# Substitutions in a minibinder against methionyl-tRNA formyltransferase

A lone arginine, set on a strand among lysines and hydrophobic side chains, marked the site on the target, bacterial methionyl-tRNA formyltransferase. The binder was a helical protein of 64 residues. Nothing was measured in a laboratory; every structure and outcome was computed.

Target sequence: MRIIFFGNTKYSVISLEKLHIKFPILAVVTISDRMVGRKKILTPSPVKIFAQNQGIQIIEADKLTEEKISMISKINPDFLVVADYGLILPQKLLDTPKIAPLNVHHSLLPKYRGPSPAPAAILAGEKVSGVTIIKMVDKVDAGDILDQKEYEIASDETTDSLLKALNNIGGELAAAVIERFSEIEPKKQAEDKATYSKMIKKDDGYFEIESPPGPEILDRMIRAYYPWPTAWTKWSSSAQRASADKKEKVIKFLPGKRVQIEGKKPVELDEFLRGYPSFPLQTLNS

Starting binder sequence: MTLEEALSYLRELLEFGYLEDAKEFVKSFRGTDKYDELRSYYQAWLAAGFDEDDIFNLRIDDNE

Modelled complex:
């Protein structure tokens, strides 16, 4: 079974690795190099780095043009496998594989369609999430279900740990679907049970320090928004407010009862409170 | 496509995390009477949701 893989992230590399063990990966499709960090260093995607190290053909695409679709069609793949990719695949591209275009989605569809299924599940307090393999259509995450596998969300699960686990499961599940594809009866999603996540933004992690979320909700925010955008607030001590420089500090909350003033190393909450005994949050629920 | 339809589609792309598609969609209106408003909405949406260092690659740098 001849595969073209679409992905960009360090998480999708986990699924790519699982597929590469079992099948020829004829090419990867990934974004072009990006300027990263304050130094704006031109950096390849994790998927590009993996493909370079394995000698896999790389198709860089910031847009899925007719030329890119033609390149993909000429490779004559059996499957497309899409994991954590972030570009809409036009119908002409979805029609290029001889067998099927597959998507690895990091929820138990039809719940949490869209870009942020992992943090959405954590925020909702879900005890179980999972991976769904779908046969792609042009409607977001609405394709027929080929297989699913449940994953129990740990009490200390973060979006980072959840995405790693779900991409590991997802790579194995996608491989199993490919091996038995002709035997699978696709199941249409129950549209009346569909729910949606949205793109996570920086201010989704924000809370007012003087009116914080309850401890359970804040714990979910800390875990769901790790590593980005983090749960965060702005605060200044009485001494800083009395000074000529009244600038509030950005305070980030990290898993494991850690607190970080922007630009400094994270510390334990207890250590932070030694330096700032008037800080309004004195305990965290983790 | 009307401006209202284009704005609605752009909003959908952004909310569903298709940020590179959103960038290219706006760029496709260069030279039309809809471009300035679409670009303004796009840039404002990014600025409201992200730090400048996070969206550097998504800006439409256009020397029109």
């Amino acid at each position: 079974m001849r595969i073209i893989f679409f992905g960009n992230t360090k998480y999708s590399v986990i699924s790519l690795e699982k597929l590469h063990i079992k099948f020829p990966i004829l090419a990867v499709v990934t974004i072009s190099d990006r300027m990263v960090g304050r130094k704006k260093i031109l950096t390849p995607s994790p998927v590009k780095i993996f493909a370079q190290n394995q000698g896999i053909q790389i198709i860089e695409a910031d847009k899925l043009t007719e030329e890119k679709i033609s390149m993909i069609s000429k490779i004559n793949p059996d499957f497309l496998v899409v994991a954590d990719y972030g570009l809409i695949l036009p119908q002409k591209l979805l029609d290029t594989p001889k067998i099927a275009p597959l998507n690895v989605h990091h929820s138990l569809l039809p719940k949490y369609r869209g870009p942020s299924p992992a943090p959405a599940a954590i925020l909702a307090g879900e005890k179980v999430s999972g991976v769904t393999i779908i046969k792609m259509v042009d409607k977001v995450d609405a394709g027929d279900i080929l297989d699913q596998k449940e994953y129990e969300i740990a009490s200390d699960e973060t979006t980072d740990s959840l995405l790693k686990a779900l991409n590991n499961i997802g790579g194995e599940l996608a491989a199993a679907v490919i091996e038995r594809f002709s035997e699978i009866e696709p199941k249409k999603q129950a549209e009346d049970k569909a729910t949606y996540s949205k793109m996570i933004k920086k201010d989704d992690g924000y809370f007012e320090i003087e009116s914080p979320p309850g401890p359970e909700i804040l714990d979910r925010m800390i875990r769901a928004y790790y590593p980005w955008p983090t749960a965060w607030t702005k605060w200044s001590s009485s001494a800083q407010r009395a000074s000529a420089d009244k600038k509030e500090k950005v305070i980030k909350f990290l898993p494991g009862k850690r607190v970080q003033i922007e630009g400094k190393k994270p510390v334990e909450l207890d250590e932070f409170l030694r330096g700032y005994p008037s800080f309004p949050l004195q305990t965290l629920n983790s | 496509m009307t401006l209202e339809e284009a704005l609605s589609y752009l909003r959908e792309l952004l909310e569903f995390g298709y940020l590179e598609d959103a960038k290219e969609f706006v760029k496709s209106f260069r030279g039309t009477d809809k471009y300035d408003e679409l670009r303004s909405y796009y840039q404002a949406w990014l600025a409201a949701g992200f730090d400048e260092d996070d969206i550097f690659n998504l800006r439409i740098d256009d020397n029109e």

Each design was made from, and compared with, the best design so far, initially the starting binder.

Design 1. The binder received glutamate in place of Asp21, in its second helix. The takeaway was that predicted binding deteriorated. Asp21 had rested against target Leu87 and Ile88 and hydrogen-bonded to the backbone of Ile88. The variant could not be placed reliably on the target. Glutamate has the same charge but an extra methylene, so it may have overshot that backbone.

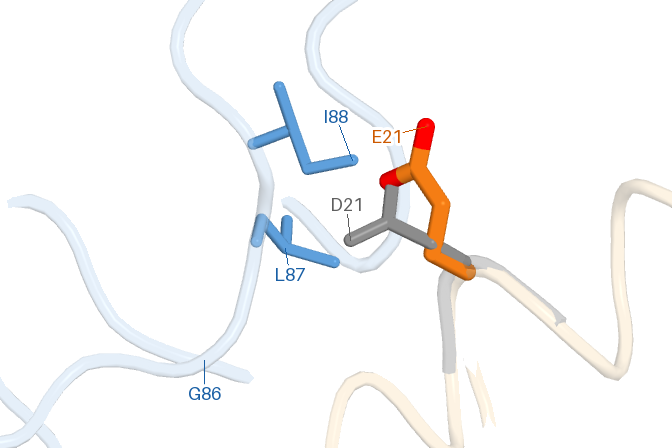
Glutamate in place of binder Asp21 near target Gly86, Leu87 and Ile88, with the old side chain gray, the new one orange and target residues blue. Dashes in these pictures mark polar contacts in a single prediction; the text goes by what most predictions agree on, which may be fewer bonds.

Design 2. With methionine in place of Asp21 and aspartate in place of Asn57, the variant was predicted to be a far worse binder. Asn57, in the fourth helix, had lain against target Arg34 and hydrogen-bonded to the backbone of Met35. No dependable bound structure emerged. Methionine lacks the carboxylate of Asp21, and aspartate cannot donate a hydrogen bond as asparagine can, so either substitution could have been responsible.

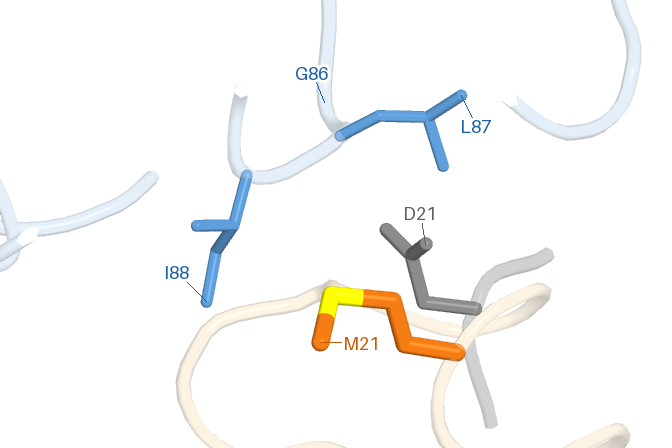
Methionine in place of binder Asp21, beside target Gly86, Leu87 and Ile88.

Design 3. Carrying isoleucine in place of Glu24, in the second helix, the binder was expected to associate much less readily. Glu24 had leaned on target Lys63, whereas the variant's position on the target was uncertain. A branched hydrophobic side chain was probably a poor match for this charged patch.

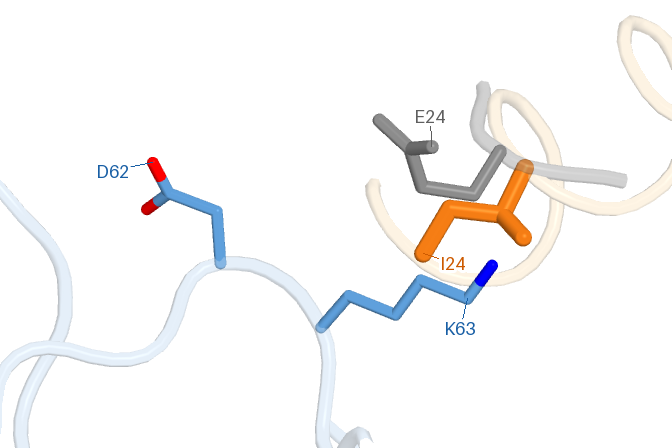
Isoleucine in place of binder Glu24, with target Asp62 and Lys63.

Design 4. With glutamine in place of Glu20 and tyrosine in place of Phe56, the computed strength of binding persisted. In the second helix, Glu20 had formed a salt bridge with target Arg34 and touched Leu87. Gln20 hydrogen-bonded to Arg34 instead, kept Leu87 and also met Asp62. In the fourth helix, Tyr56 lay against target Met35 and Lys40 as phenylalanine had, while binder Phe50 lost touch with target Lys201. The salt bridge seemed replaceable, although opposing effects could have cancelled. Neither substitution was kept.

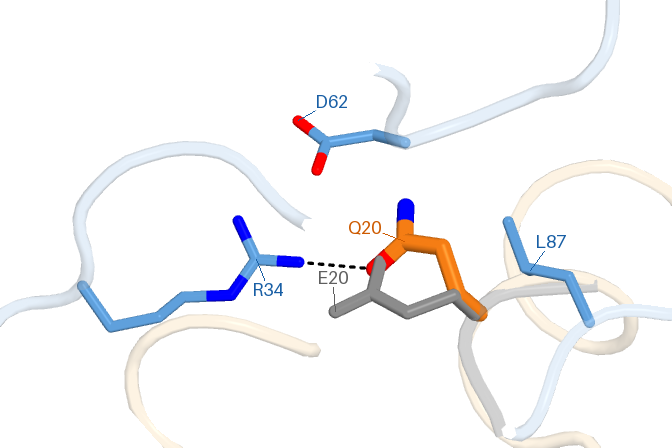
Glutamine in place of binder Glu20, among target Arg34, Asp62 and Leu87.

Design 5. For asparagine in place of Glu24, the takeaway was that predicted binding improved. Asn24 stayed against target Lys63 and added a hydrogen bond to the backbone of Asp62. The shorter, neutral amide apparently suited that backbone, enough to outweigh some losses: binder Glu20 left target Leu87 and sat near the like-charged Asp62, binder Asp21 no longer rested on Ile88, and binder Phe50 left Lys201. This became the best design so far.

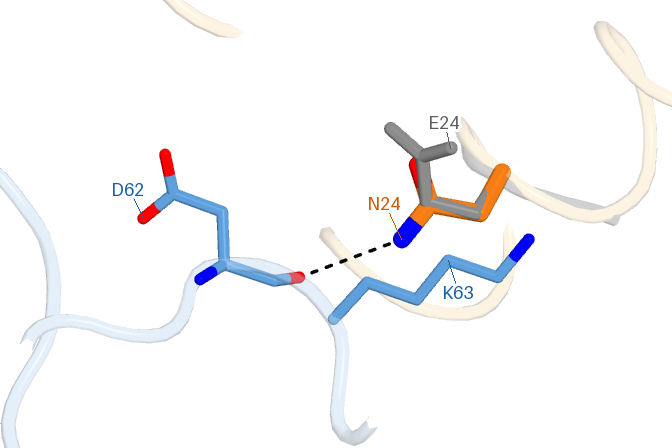
Asparagine in place of binder Glu24, with target Asp62 and Lys63.

Design 6. The variant with glutamate in place of Gly49, in the third helix, was modelled as a far worse binder. Gly49 had made a backbone-to-backbone hydrogen bond with target Lys202, and the variant had no trustworthy bound arrangement. Despite the nearby lysines, there may have been no room for a side chain, or the backbone may have needed a conformation that glycine adopts most easily.

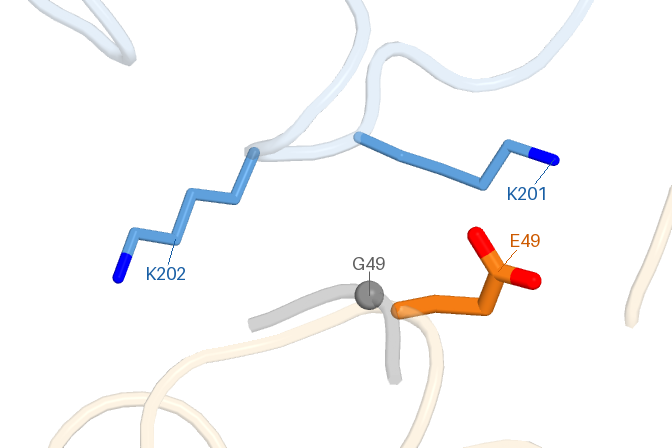
Glutamate in place of binder Gly49, near target Lys201 and Lys202.

Design 7. With valine in place of Ile55 and glutamate in place of Phe56, both in the fourth helix, the binder was expected to associate about as readily as the best design so far. Neither residue at position 55 touched the target consistently. Glu56 gave up the phenyl ring's contact with target Met35 but stayed against Lys40 and formed a salt bridge with it. Charge pairing may have compensated for the lost hydrophobic contact. The pair was not carried forward.

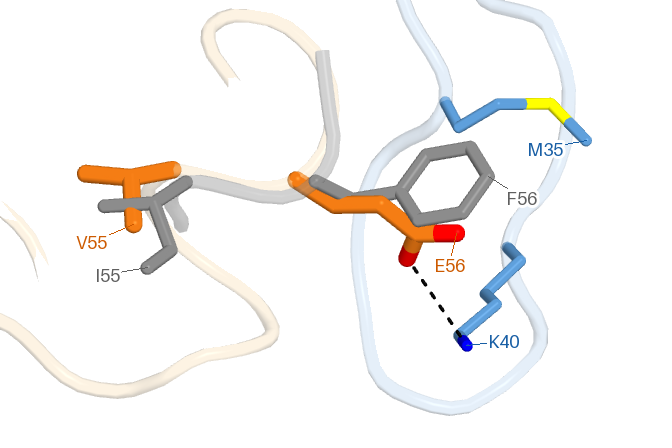
Valine in place of binder Ile55 and glutamate in place of Phe56, with target Met35 and Lys40.

Design 8. With glutamine in place of Asn24 and methionine in place of Asn57, the predicted strength of binding shrank. Gln24 still touched target Lys63 but lost the hydrogen bond to the Asp62 backbone. Met57 lay against target Arg34 and Met35 but lost the bond to the Met35 backbone. Binder Glu20 and Asp21 regained contact with target Leu87 and Ile88, respectively. The missing hydrogen bonds were a likely cause, though their shares could not be separated.

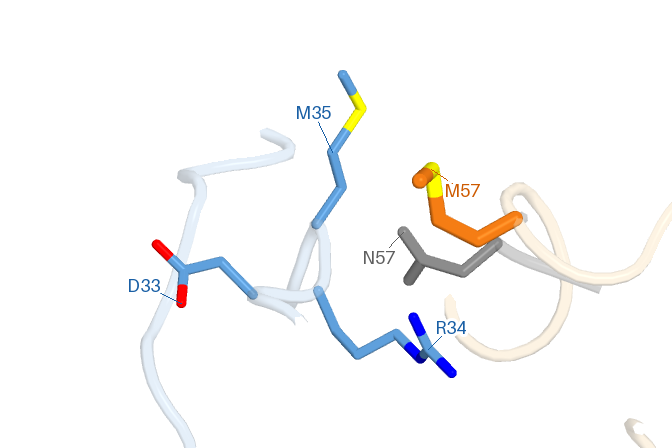
Methionine in place of binder Asn57, beside target Asp33, Arg34 and Met35.

Design 9. For methionine in place of Tyr18 and threonine in place of Glu20, the takeaway was that computed binding deteriorated. From the loop between the first two helices, Tyr18 had covered target Gly86, Leu87, Ile88 and Val140; Met18 no longer reached Leu87. Thr20 touched target Asp62 and Leu87 and removed the charge repulsion, but had no interaction with Arg34. Losing either the ring or the link to the arginine could have accounted for the result.

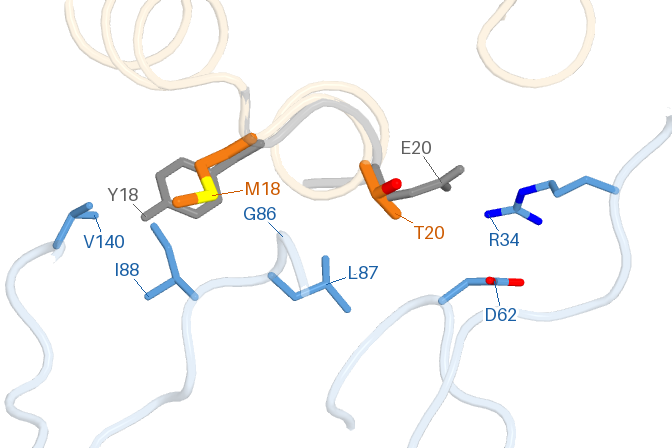
Methionine in place of binder Tyr18 and threonine in place of Glu20, with target Arg34, Asp62, Gly86, Leu87, Ile88 and Val140.

Design 10. The variant with tryptophan in place of Tyr18 was predicted to be a far worse binder. Trp18 touched target Gly86, Leu87, Ile88 and Val140 just as tyrosine had, so the contacts did not explain the drop. The larger ring system may have fitted this hydrophobic patch awkwardly.

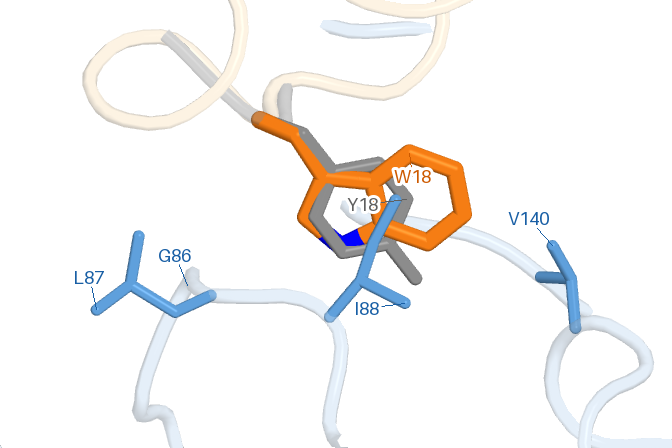
Tryptophan in place of binder Tyr18, against target Gly86, Leu87, Ile88 and Val140.

Design 11. With glutamate in place of Asp51, in the loop after the third helix, the binder was expected to associate about as readily as before. Glu51 preserved the salt bridge with target Lys202 and also lay against that residue. A flexible lysine could presumably accommodate either length of acid. Asp51 was retained.

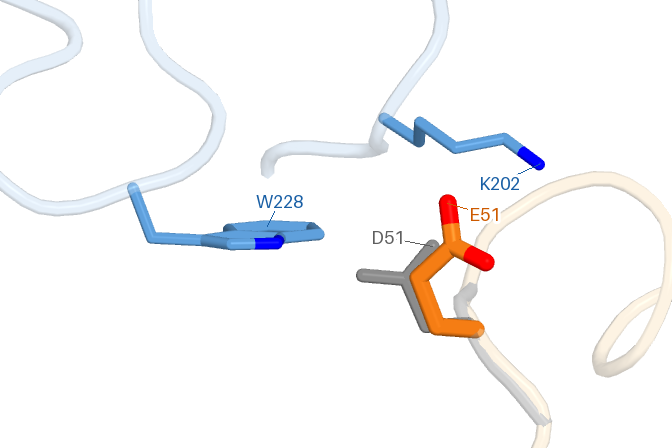
Glutamate in place of binder Asp51, near target Lys202 and Trp228.

Design 12. With serine in place of Asp21 and isoleucine in place of Phe56, the modelled strength of binding shrank sharply. Ser21 kept the hydrogen bond to the target's Ile88 backbone but lost contact with Leu87. Ile56 touched target Met35 and Lys40 as phenylalanine had. Binder Leu13 gained contact with target Ile88, and binder Glu20 with Leu87. The altered contacts pointed toward position 21, but this pair alone could not establish that.

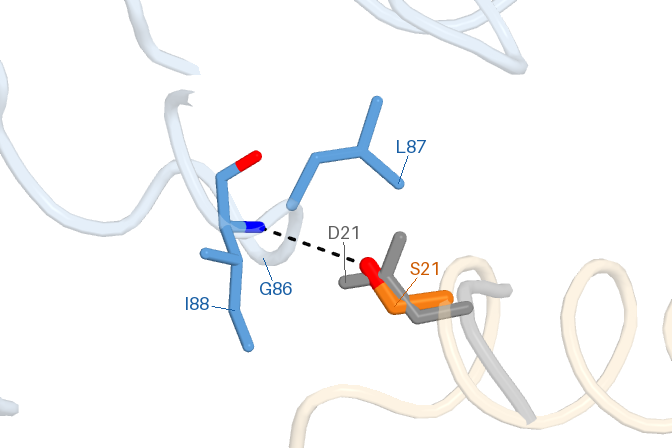
Serine in place of binder Asp21, beside target Gly86, Leu87 and Ile88.

Design 13. For methionine in place of Glu15, in the first helix, the takeaway was that predicted binding deteriorated greatly. The backbone-to-backbone hydrogen bond with target Met199 survived, Met15 added contact with Lys198, and binder Phe16 reached target Pro115. None of this explained the loss. The acid may have offered general attraction to target Lys198 and Lys201, although it had formed no salt bridge.

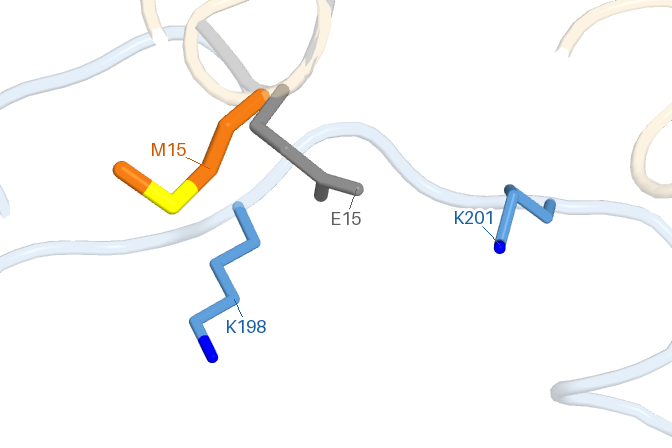
Methionine in place of binder Glu15, near target Lys198 and Lys201.

Design 14. The variant with only serine in place of Asp21 was computed to be a far worse binder. As in design 12, the hydrogen bond to target Ile88 remained, residue 21 lost Leu87, and binder Leu13 and Glu20 made the same new contacts. Serine was therefore sufficient for a large predicted loss. Together with the glutamate result, this suggested that the site favored both the length and the carboxylate of aspartate.

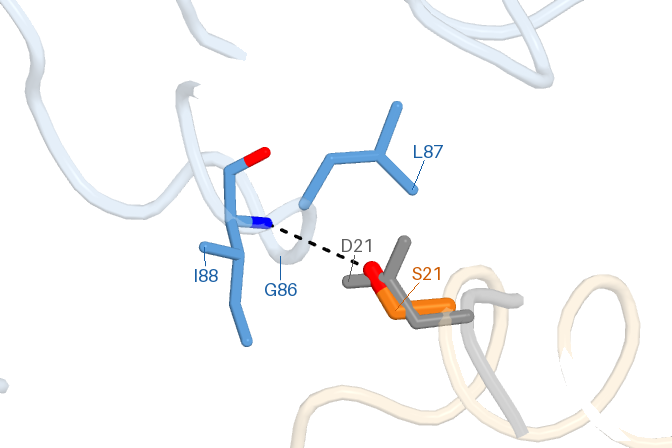
Serine as the sole substitution, in place of binder Asp21, with target Gly86, Leu87 and Ile88.

Design 15. With tyrosine in place of Glu20, the binder was expected to associate more readily. Glu20 had paired with target Arg34 while sitting uncomfortably near Asp62. Tyr20 hydrogen-bonded to Arg34 and lay against Ile31, Arg34 and Leu87, and binder Asp21 regained contact with target Ile88. Glutamine and threonine had also removed the charge, in paired substitutions without a gain, so the ring's broader packing was the likelier benefit. This became the best design so far.

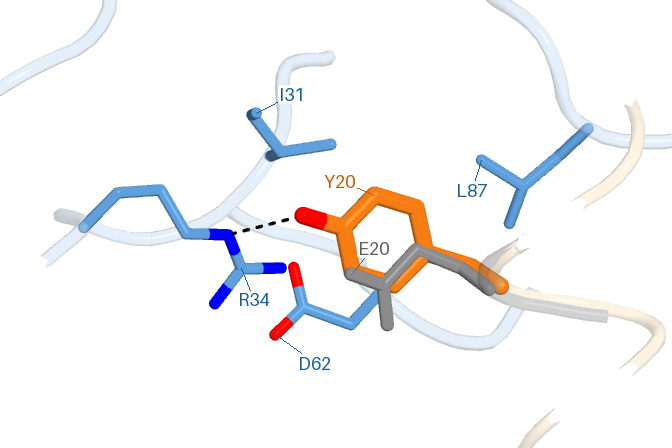
Tyrosine in place of binder Glu20, among target Ile31, Arg34, Asp62 and Leu87.

Design 16. With methionine in place of both Phe16 and Phe50, the predicted strength of binding grew. In the first helix, residue 16 moved from target Tyr196 to Pro115. In the loop after the third helix, residue 50 kept target Met199 but left Trp228. Binder Asp51 now touched Trp228 and lost its salt bridge with Lys202, while binder Asp53 gained a backbone hydrogen bond to target Arg34 and contact with Val36. The flexible side chains may have let the binder settle differently, but neither could be credited alone. Both were carried forward.

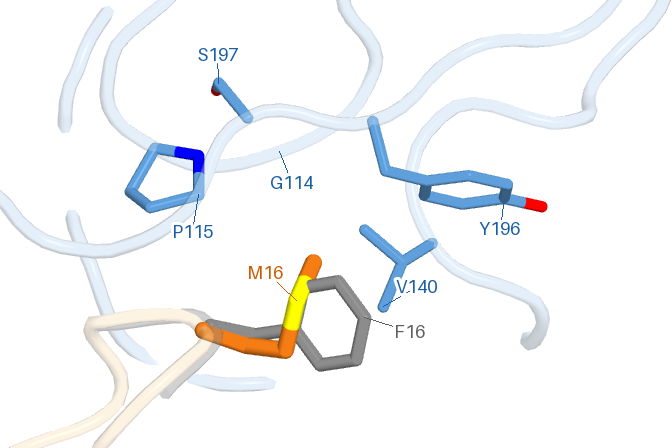
Methionine in place of binder Phe16, with target Gly114, Pro115, Val140, Tyr196 and Ser197.

Design 17. For arginine in place of Tyr9, in the first helix, the takeaway was that computed binding held steady. Both side chains merely grazed target Ile88, probably too lightly for their chemistry to matter. Tyr9 was retained.

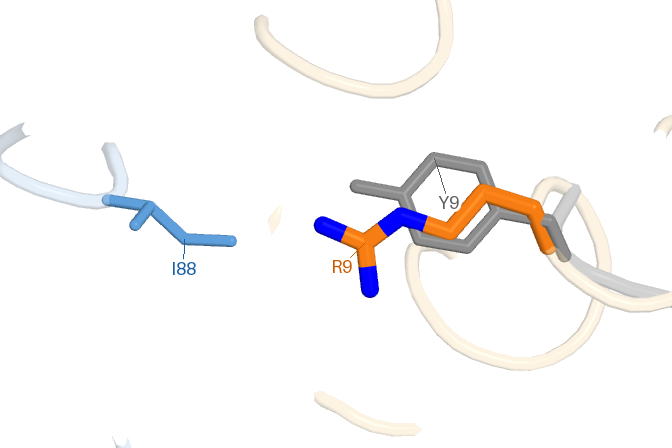
Arginine in place of binder Tyr9, near target Ile88.

The best design overall was design 16, carrying Met16, Tyr20, Asn24 and Met50. It was predicted to bind far better than the starting binder, with a confidently modelled interface. In its final structure, binder Tyr20 lay against target Ile31, Asp62 and Leu87, while the salt bridge to Arg34 came from binder Asp54.

Final binder sequence: MTLEEALSYLRELLEMGYLYDAKNFVKSFRGTDKYDELRSYYQAWLAAGMDEDDIFNLRIDDNE

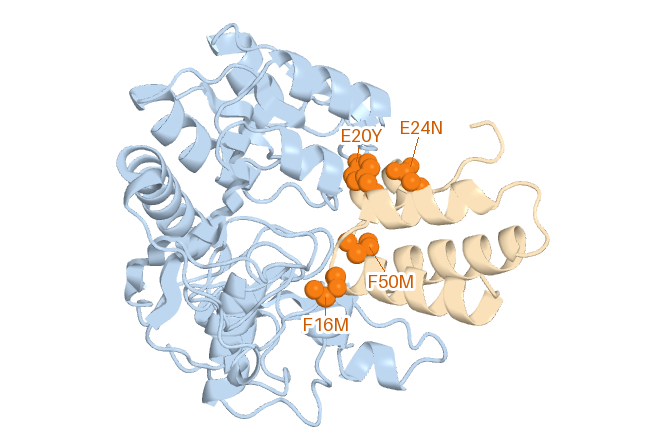
The whole final complex, with the target pale blue, the binder pale orange and side chains differing from the start as orange spheres.

Against this target, the predictions favored a close fit around its Gly86 to Ile88 loop: tyrosine at binder position 18, aspartate at 21 to meet the Ile88 backbone, and tyrosine at 20 to cover Ile31 and Leu87. They favored short amides facing other stretches of target backbone, with binder Asn24 at Asp62 and, less certainly, binder Asn57 at Met35. Along the target's Lys198 to Lys202 segment, they favored binder Glu15 and Gly49, both bonded backbone to backbone. Methionines at binder positions 16 and 50, against target Pro115 and Met199, were favored as a pair. Binder positions 9, 51, 55 and 56 appeared more tolerant of the substitutions tried. The changes to avoid, on these predictions, were tryptophan at binder position 18, a longer or shorter side chain at 21, isoleucine at 24, methionine at 15 and glutamate at 49.